Supplementary Note: Sequential mutations in a helical minibinder against a Deinococcus thioredoxin family protein

The target is a thioredoxin family protein from Deinococcus, and the sequence shown may be one domain of it. Proteins of this family commonly carry a Cys-Xaa-Xaa-Cys motif used in disulfide chemistry.

Target sequence: MKKILPAVLFSTVLLVSSQPLAAQLTYDSSHDPWKDFSIAQKEAKLKKLNILIDIGGDWCIDCRHLDEFFNSNTQLKDYLLKSFIVLKVYEGSERDNSDFLSQLPRTGWVPSLFVVRADGKILEVMDARKLAAGNTYDPKKMQAFLSKWGLKK

The starting design is a minibinder of 73 residues, folded as three helices.

Starting design: EEEEEEEIEEIEEELEALPPEQRKKNYKARYQIKAEIRKQMEEEGLGDLPIEEKYKIQLKRFLRELRKLLKSQ

The predicted pose of the binder on its target:
Amino acid sequence: MKKILPAVLFSTVLLVSSQPLAAQLTYDSSHDPWKDFSIAQKEAKLKKLNILIDIGGDWCIDCRHLDEFFNSNTQLKDYLLKSFIVLKVYEGSERDNSDFLSQLPRTGWVPSLFVVRADGKILEVMDARKLAAGNTYDPKKMQAFLSKWGLKK
Amino acid sequence: EEEEEEEIEEIEEELEALPPEQRKKNYKARYQIKAEIRKQMEEEGLGDLPIEEKYKIQLKRFLRELRKLLKSQ
Repeated sequence: MKKILPAVLFSTVLLVSSQPLAAQLTYDSSHDPWKDFSIAQKEAKLKKLNILIDIGGDWCIDCRHLDEFFNSNTQLKDYLLKSFIVLKVYEGSERDNSDFLSQLPRTGWVPSLFVVRADGKILEVMDARKLAAGNTYDPKKMQAFLSKWGLKK
Repeated sequence: EEEEEEEIEEIEEELEALPPEQRKKNYKARYQIKAEIRKQMEEEGLGDLPIEEKYKIQLKRFLRELRKLLKSQ
């Protein structure tokens, strides 16, 4: 009596690490902001760049307008991404990030922007309203802000 | 307004002084309030207002809800 063994397919379950590459660039409530910040500090030190922390959430109208602003101003977006390690940090009800967020000066509302040196020193706190133009942002004010702390010519 | 921002800061400091369980609950509550204000403003057709005008509305509504949250402690 010969039994043919069923073919056992070796399912290589590649649990693709969903390690976020470079921090991205979204307000992802599944991320640990302490881990993301640690990665950002290492990259900032290596590349000799400051970190730009962007606090917000997809629920936030003006946070979505900020993303749209940069998508519509590609030269300014290119300068941002070359000049800073950008770290978006989620603020909202889907993940309690208050341990991280309490380390930052309060700005009252989102989006909030923080320029941080690689060693963690806060260099500037920018209330995004100061960059506003109507229901979006002013390219000249944004350029001036980013140029203050970004790559020099 | 600066006066409203100062009162919000004071209320938030009082909420932060509470025991850890209440702090966590109130953090989530404050955030849900912010999200509900945004949702209501979009439903009212206010999403396209200038950012400064939206901020003034959000600030007043948030302060009103924070006062209720503090009173409920």

In its modelled pose, helix 2 of the binder runs past target residues Trp59, Ile61, Glu91 and Ser93. Binder Lys34 pairs with target Glu91, and binder Glu42 with target Arg64. Binder Arg38 hydrogen-bonds to the backbone of Trp59 but lies close to Arg64, which has the same charge. Helix 3 and the loop before it cover a second patch: binder Ile51 sits among Asp62, Ala132, Asn135, Thr136 and Tyr137, while Tyr55, Gln58 and Phe62 line target Trp109. Structures and binding outcomes alike are computed estimates; nothing here has been measured. Each mutant below is compared with the baseline, meaning the best design up to that point.

1. The first mutant combines Glu42Asp, Tyr55Glu and Phe62Met. In the baseline, Glu42 pairs with target Arg64 and rests on Ile61, Tyr55 covers Trp109 and Arg129, and Phe62 covers Trp109. The mutant is predicted to bind better and becomes the baseline. The pose shifts: Glu55 keeps both neighbours and adds a salt bridge to Arg129, whereas Asp42 makes only slight contact and Met62 none that persists. The new charge pair may help, but the three mutations are not separated.

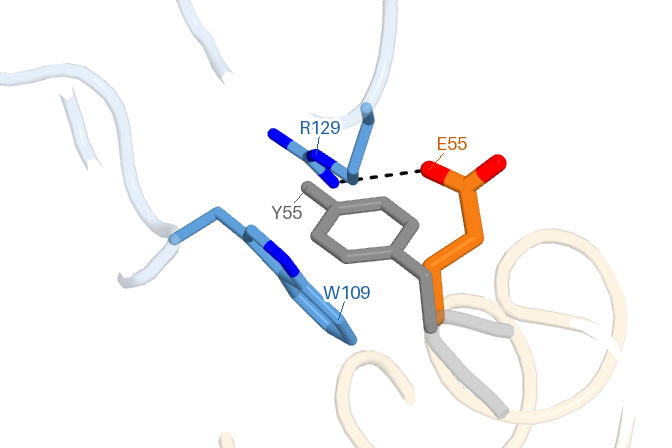
Close-up of Tyr55Glu beside target Trp109 and Arg129, with the old side chain gray, the new one orange and the target residues blue. These views use one predicted model apiece and draw its polar contacts as dashes; only those that persist from model to model count as bonds in the text.

2. Gln32Lys changes a helix 2 residue that has no lasting target contact. The mutant is disfavored by the calculation, and the baseline stands. Lys32 finds no steady partner either. Elsewhere, Tyr27 gains a hydrogen bond to the backbone of Ser102, while Glu12 leaves Arg106 and Tyr31 leaves Ser98. The contacts at position 32 itself do not explain the result.

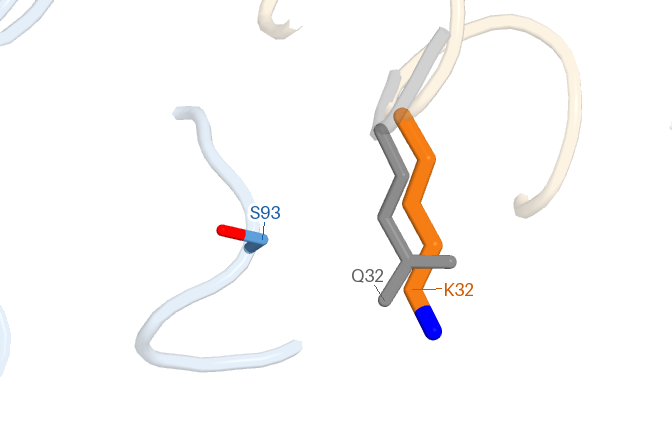
Close-up of Gln32Lys, with target Ser93 drawn.

3. Glu55Arg reverses the charge of a helix 3 residue that covers target Trp109 and Arg129 and forms a salt bridge with the latter. This mutation is predicted to be very harmful and is not kept. The model settles on no reliable placement, so new contacts cannot be read. A likely reason is repulsion between Arg55 and the positively charged Arg129.

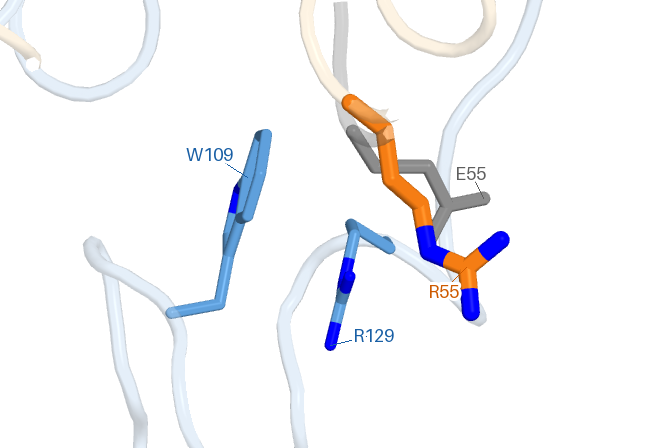
Close-up of Glu55Arg near target Trp109 and Arg129.

4. Arg38Gln replaces a central helix 2 residue. In the baseline, Arg38 lies on target Trp59 and Trp109, pairs with Asp62 and hydrogen-bonds to the backbone of Val110. The modelled interface improves greatly, and Gln38 enters the baseline. Gln38 rests on Trp59 and Ile61, and its side chain hydrogen-bonds to the backbone of Ile61. The pose shifts, bringing Glu5 into a salt bridge with Arg129 and Glu9 onto Arg106. A neutral, polar side chain probably suits this spot better than a charged one.

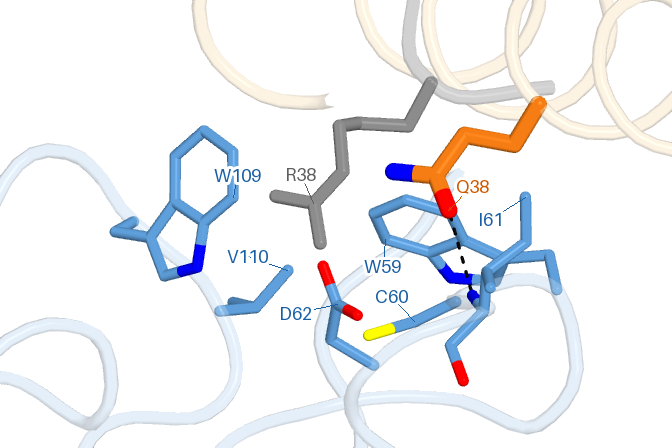
Close-up of Arg38Gln among target Trp59, Cys60, Ile61, Asp62, Trp109 and Val110.

5. Lys28Ala, Lys34Val and Pro50His are made together. Lys28 only grazes target Ser93, Lys34 lies on Trp59, and Pro50, in the loop before helix 3, rests on Gly134. The mutant is far inferior by the score and is dropped. Val34 moves to Gly108 and Trp109, His50 stays on Gly134, and Ala28 makes slight contact with Asp96 and Ser98. The shifted pose loses the Glu5 salt bridge to Arg129, which may contribute; the share of each mutation is unknown.

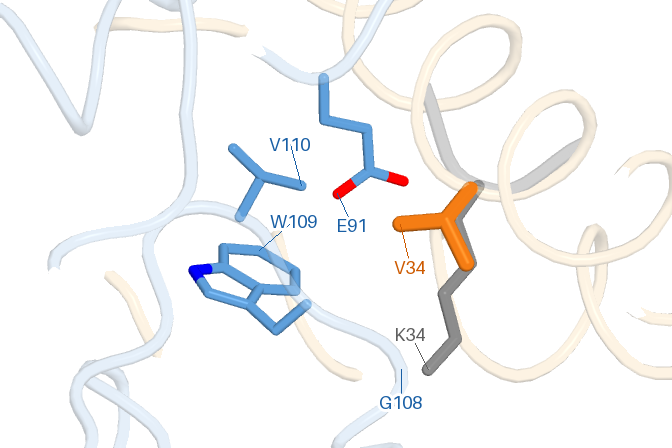
Close-up of Lys34Val near target Glu91, Gly108, Trp109 and Val110, with the old binder laid onto the new pose.

6. Glu5Tyr, Asp48Thr and Leu49Asn form the next mutant. Glu5, in helix 1, pairs with target Arg129; the backbone of Asp48 hydrogen-bonds to Asn135; Leu49 brushes Gly134 and Asn135. The modelled interface deteriorates badly, and the baseline is unchanged. Tyr5 and Thr48 make only slight contacts, and Asn49 makes none that lasts. Pro50 also leaves Gly134, and Ile51 leaves Asp62. Losing the charge pair at position 5 is a plausible factor, though not an isolated one.

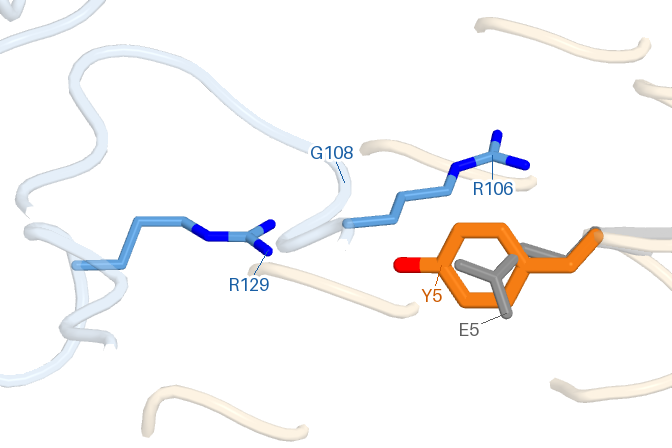
Close-up of Glu5Tyr near target Arg106, Gly108 and Arg129, with the old binder laid onto the new pose.

7. Gln32Arg, Pro50Ser and Glu55Phe are tested as a set. Gln32 grazes target Ser93, Pro50 rests on Gly134, and Glu55 covers Trp109 and Arg129 while pairing with the latter. The set is predicted to bind worse and is not adopted. Arg32 and Ser50 keep the old neighbours, and so does Phe55, but without the salt bridge. The backbone hydrogen bond from Asp48 to Asn135 also goes. The missing charge at 55 may matter, but the set cannot be divided.

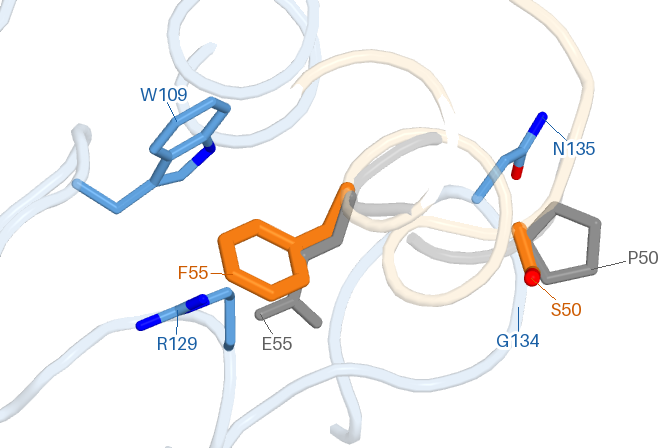
Close-up of Glu55Phe and Pro50Ser near target Trp109, Arg129, Gly134 and Asn135.

8. Gln38Ile exchanges an amide for a hydrocarbon. Gln38 lies on target Trp59 and Ile61 and hydrogen-bonds to the backbone of Ile61. By the calculation the mutant is strongly disfavored, so Gln38 remains. Ile38 still covers both residues but cannot make the hydrogen bond, which probably explains much of the loss. Glu9 also leaves Arg106, and Lys54 leaves Ile61.

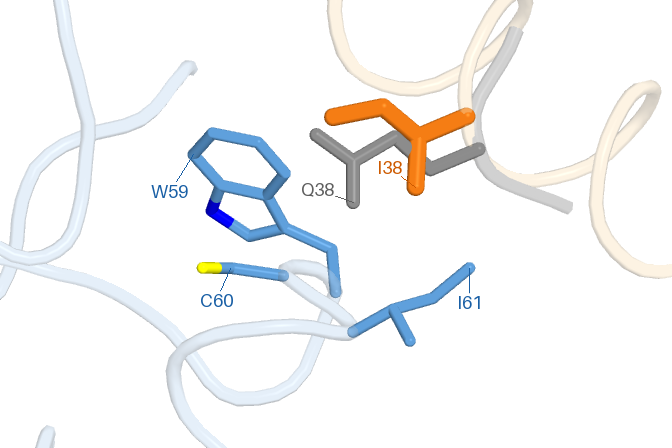
Close-up of Gln38Ile beside target Trp59, Cys60 and Ile61.

9. Tyr27Leu removes an aromatic ring from helix 2, where Tyr27 lies against target Asp96. The mutation is predicted to be harmful, and Tyr27 stays. In a shifted pose, Leu27 touches Ser98 and Ser102 instead. The Glu5 salt bridge to Arg129 and the Tyr31 hydrogen bond to Glu91 disappear, and binder Arg30 comes near the like-charged Arg106. Leucine, lacking a polar group, seems poorly matched to these polar surroundings.

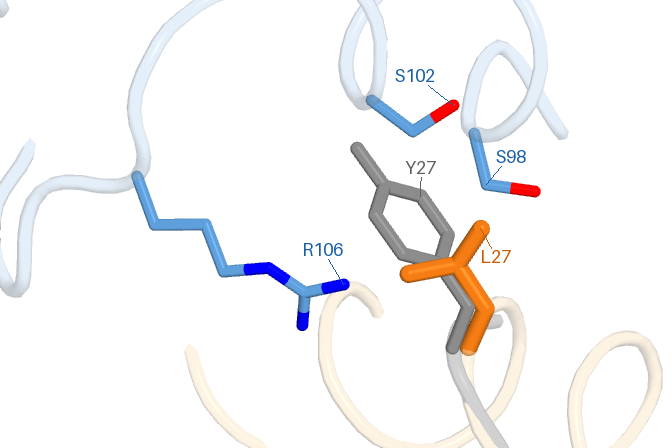
Close-up of Tyr27Leu near target Ser98, Ser102 and Arg106, with the old binder laid onto the new pose.

10. Lys54Ala trims a helix 3 side chain that rests on target Ile61 and forms a salt bridge with Asp62. The mutant is predicted to bind far worse, and Lys54 is retained. The binder adopts a different pose in which Ala54 just grazes Arg129. Alanine has no charge to offer Asp62, which is the likeliest reason.

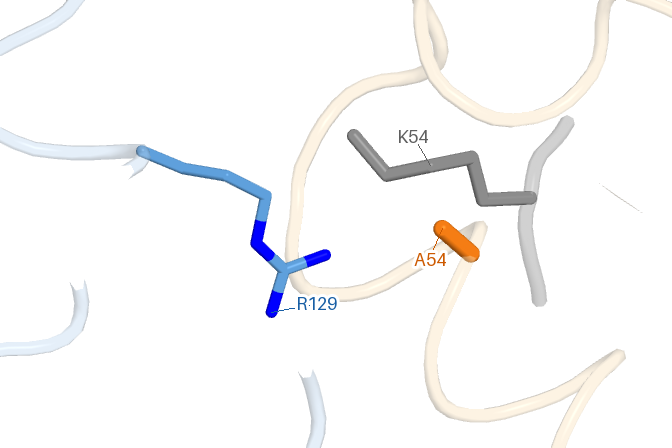
Close-up of Lys54Ala near target Arg129, with the old binder laid onto the new pose.

11. Tyr27Pro returns to the helix 2 residue that lies against target Asp96. This mutant is inferior by a wide margin and is discarded. Pro27 has no steady contact, and Tyr31 loses both its hydrogen bond to Glu91 and its packing on Ser93, although Lys34 gains a salt bridge with Glu91. Proline tends to disrupt helices, so the damage probably extends beyond the lost side chain.

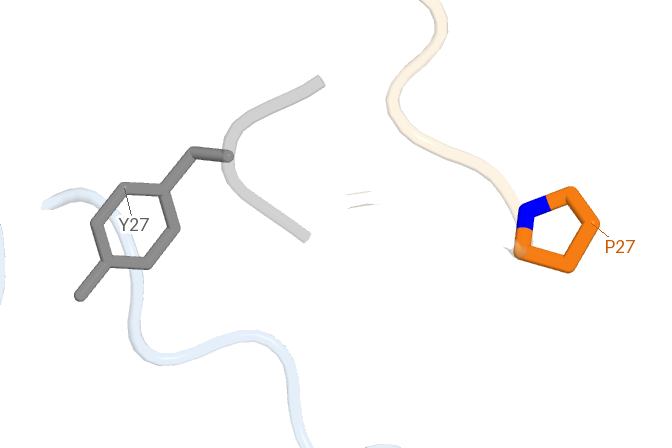
Close-up of Tyr27Pro, with the old binder laid onto the new pose and no target residue close enough to be drawn.

12. Gln38Asn shortens the side chain that covers target Trp59 and Ile61 and hydrogen-bonds to the backbone of Ile61. The calculation finds it harmless, essentially level with the baseline, which is left as it was. Asn38 reproduces all of these contacts, presumably because it keeps the amide group.

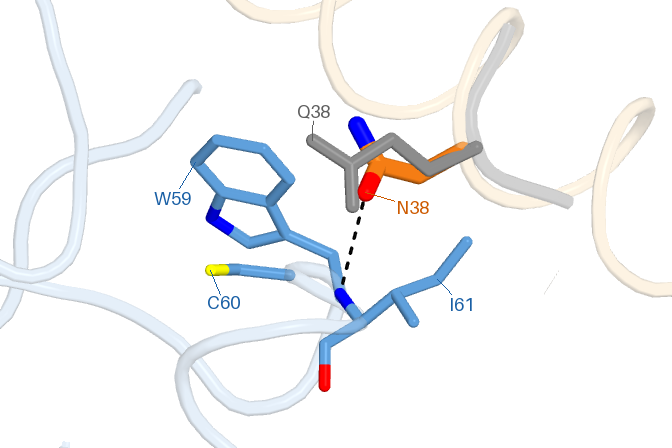
Close-up of Gln38Asn beside target Trp59, Cys60 and Ile61.

13. Glu9Tyr places an aromatic ring in helix 1, where Glu9 lies on target Arg106. The mutation is predicted to be helpful, and Tyr9 joins the baseline. It stays on Arg106, while Ile51 gains contact with Thr136 and Leu59 with Trp109; Glu55 no longer packs on Arg129. The larger aromatic surface may suit the long arginine side chain.

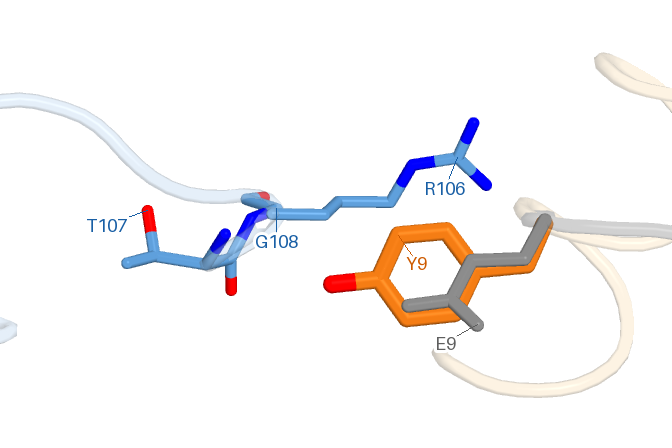
Close-up of Glu9Tyr near target Arg106, Thr107 and Gly108.

14. Tyr27Glu puts a negative charge in helix 2. In the present baseline, Tyr27 hydrogen-bonds to the backbone of target Gly92 and packs on Asp96. The mutant is predicted to bind worse and is set aside. Glu27 forms a salt bridge with Arg106 and touches Ser102, but the pose shifts: Tyr9 leaves Arg106, and Glu5 loses its pairing with Arg129. The new salt bridge apparently does not repay these losses.

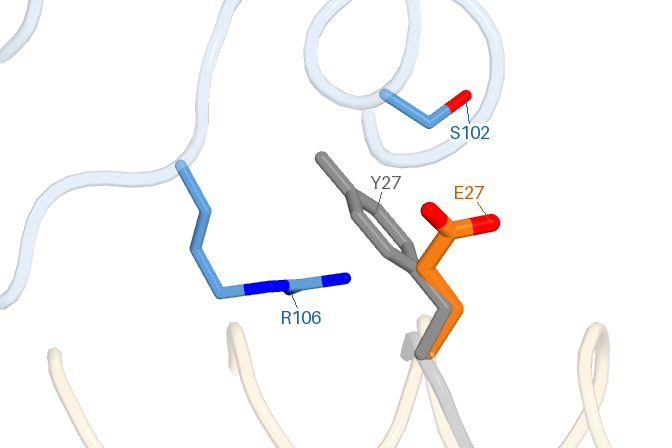
Close-up of Tyr27Glu near target Ser102 and Arg106, with the old binder laid onto the new pose.

15. Tyr27Arg, Asp48Phe and Leu59Val are combined. Tyr27 contacts target Gly92 and Asp96, the backbone of Asp48 hydrogen-bonds to Asn135, and Leu59 packs on Trp109. The calculation disfavors the mutant heavily, and none of its mutations is kept. No trustworthy pose emerges, so the contacts give neither a cause nor a culprit.

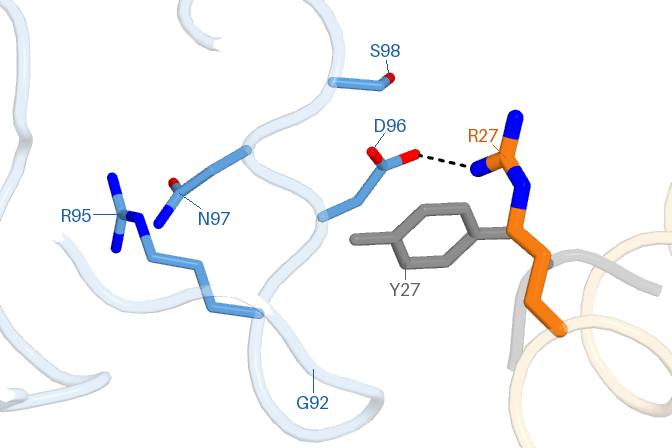
Close-up of Tyr27Arg near target Gly92, Arg95, Asp96, Asn97 and Ser98.

16. Tyr27Thr, Gln38Met and Ile51Arg change three contact positions at once. Tyr27 touches target Gly92 and Asp96, Gln38 binds the Ile61 backbone, and Ile51 fills the patch from Asp62 to Tyr137. The modelled interface deteriorates severely, and the baseline holds. Arg51 gains a salt bridge with Asp62 and several hydrogen bonds, yet Thr27 makes only slight contact and Met38 packs on Trp59, Cys60 and Val110 without a hydrogen bond. Lost aromatic and amide groups may outweigh the gains, but the mutations are not separated.

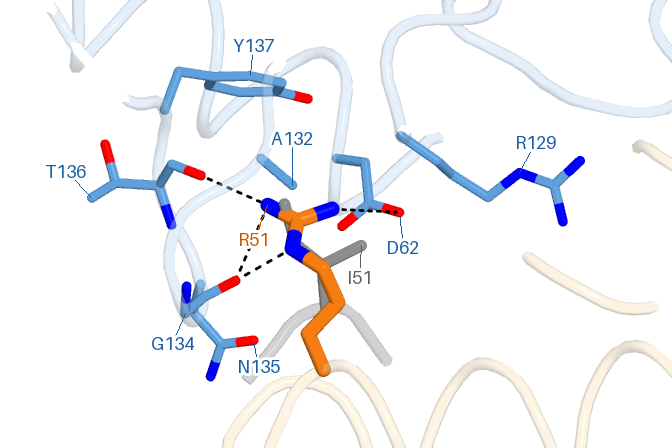
Close-up of Ile51Arg among target Asp62, Arg129, Ala132, Gly134, Asn135, Thr136 and Tyr137.

17. Asp42Gln neutralizes a helix 2 residue that, in the present baseline, pairs with target Arg64 and packs on Ile61. The score is practically unchanged, and Asp42 is kept. Gln42 replaces the salt bridge with a hydrogen bond to Arg64, which suggests that a polar partner is enough here.

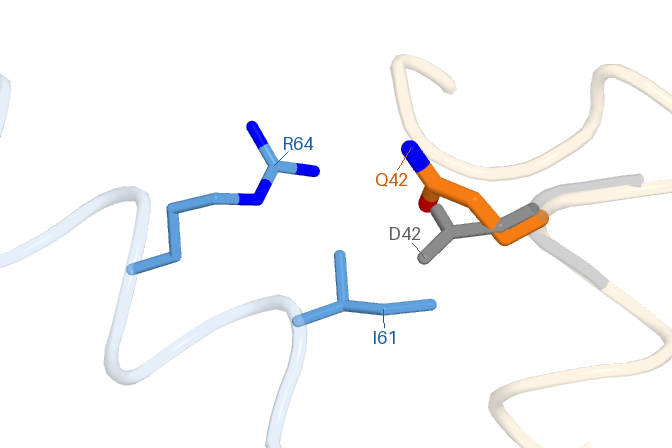
Close-up of Asp42Gln beside target Ile61 and Arg64.

The overall best is therefore the mutant of paragraph 13, which carries Glu9Tyr, Arg38Gln, Glu42Asp, Tyr55Glu and Phe62Met. It is predicted to bind far better than the starting design.

Final design: EEEEEEEIYEIEEELEALPPEQRKKNYKARYQIKAEIQKQMDEEGLGDLPIEEKEKIQLKRMLRELRKLLKSQ

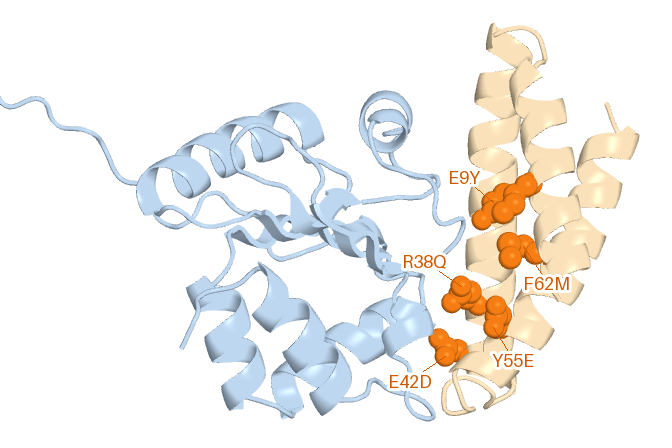
The whole final complex, with the target pale blue, the binder pale orange and the side chains that differ from the start shown as orange spheres.

What the predictions favor on this target is a set of specific polar contacts around aromatic and nonpolar packing. Position 38 wants a short, neutral amide: Gln and Asn score alike, Arg is worse, and Ile, which cannot hydrogen-bond to the Ile61 backbone, is much worse. Position 54 needs a positive charge for target Asp62, as the loss with Ala suggests. Position 55 favors Glu facing Arg129; Arg is clearly to be avoided, while the evidence against Phe comes from a combined mutant. Position 27 favors Tyr over Leu, Glu and especially Pro; Arg and Thr also fail there, but only in company. At position 9, Tyr on Arg106 is preferred to Glu. Position 42 accepts Asp or Gln opposite Arg64.

Other advice is more tentative. Glu5 opposite Arg129, Ile51 in its patch and Pro50 on Gly134 are all present in the best design, but their replacements were tested only in combination. Met62 and Leu59 against Trp109 are likewise untested alone. Position 32 is a caution: Lys there is disfavored without any contact to explain it. Overall, the predictions warn against positive charge beside Arg129, against trading hydrogen-bonding groups for purely nonpolar ones next to Ile61, and against assuming that a new salt bridge will pay for a shifted pose.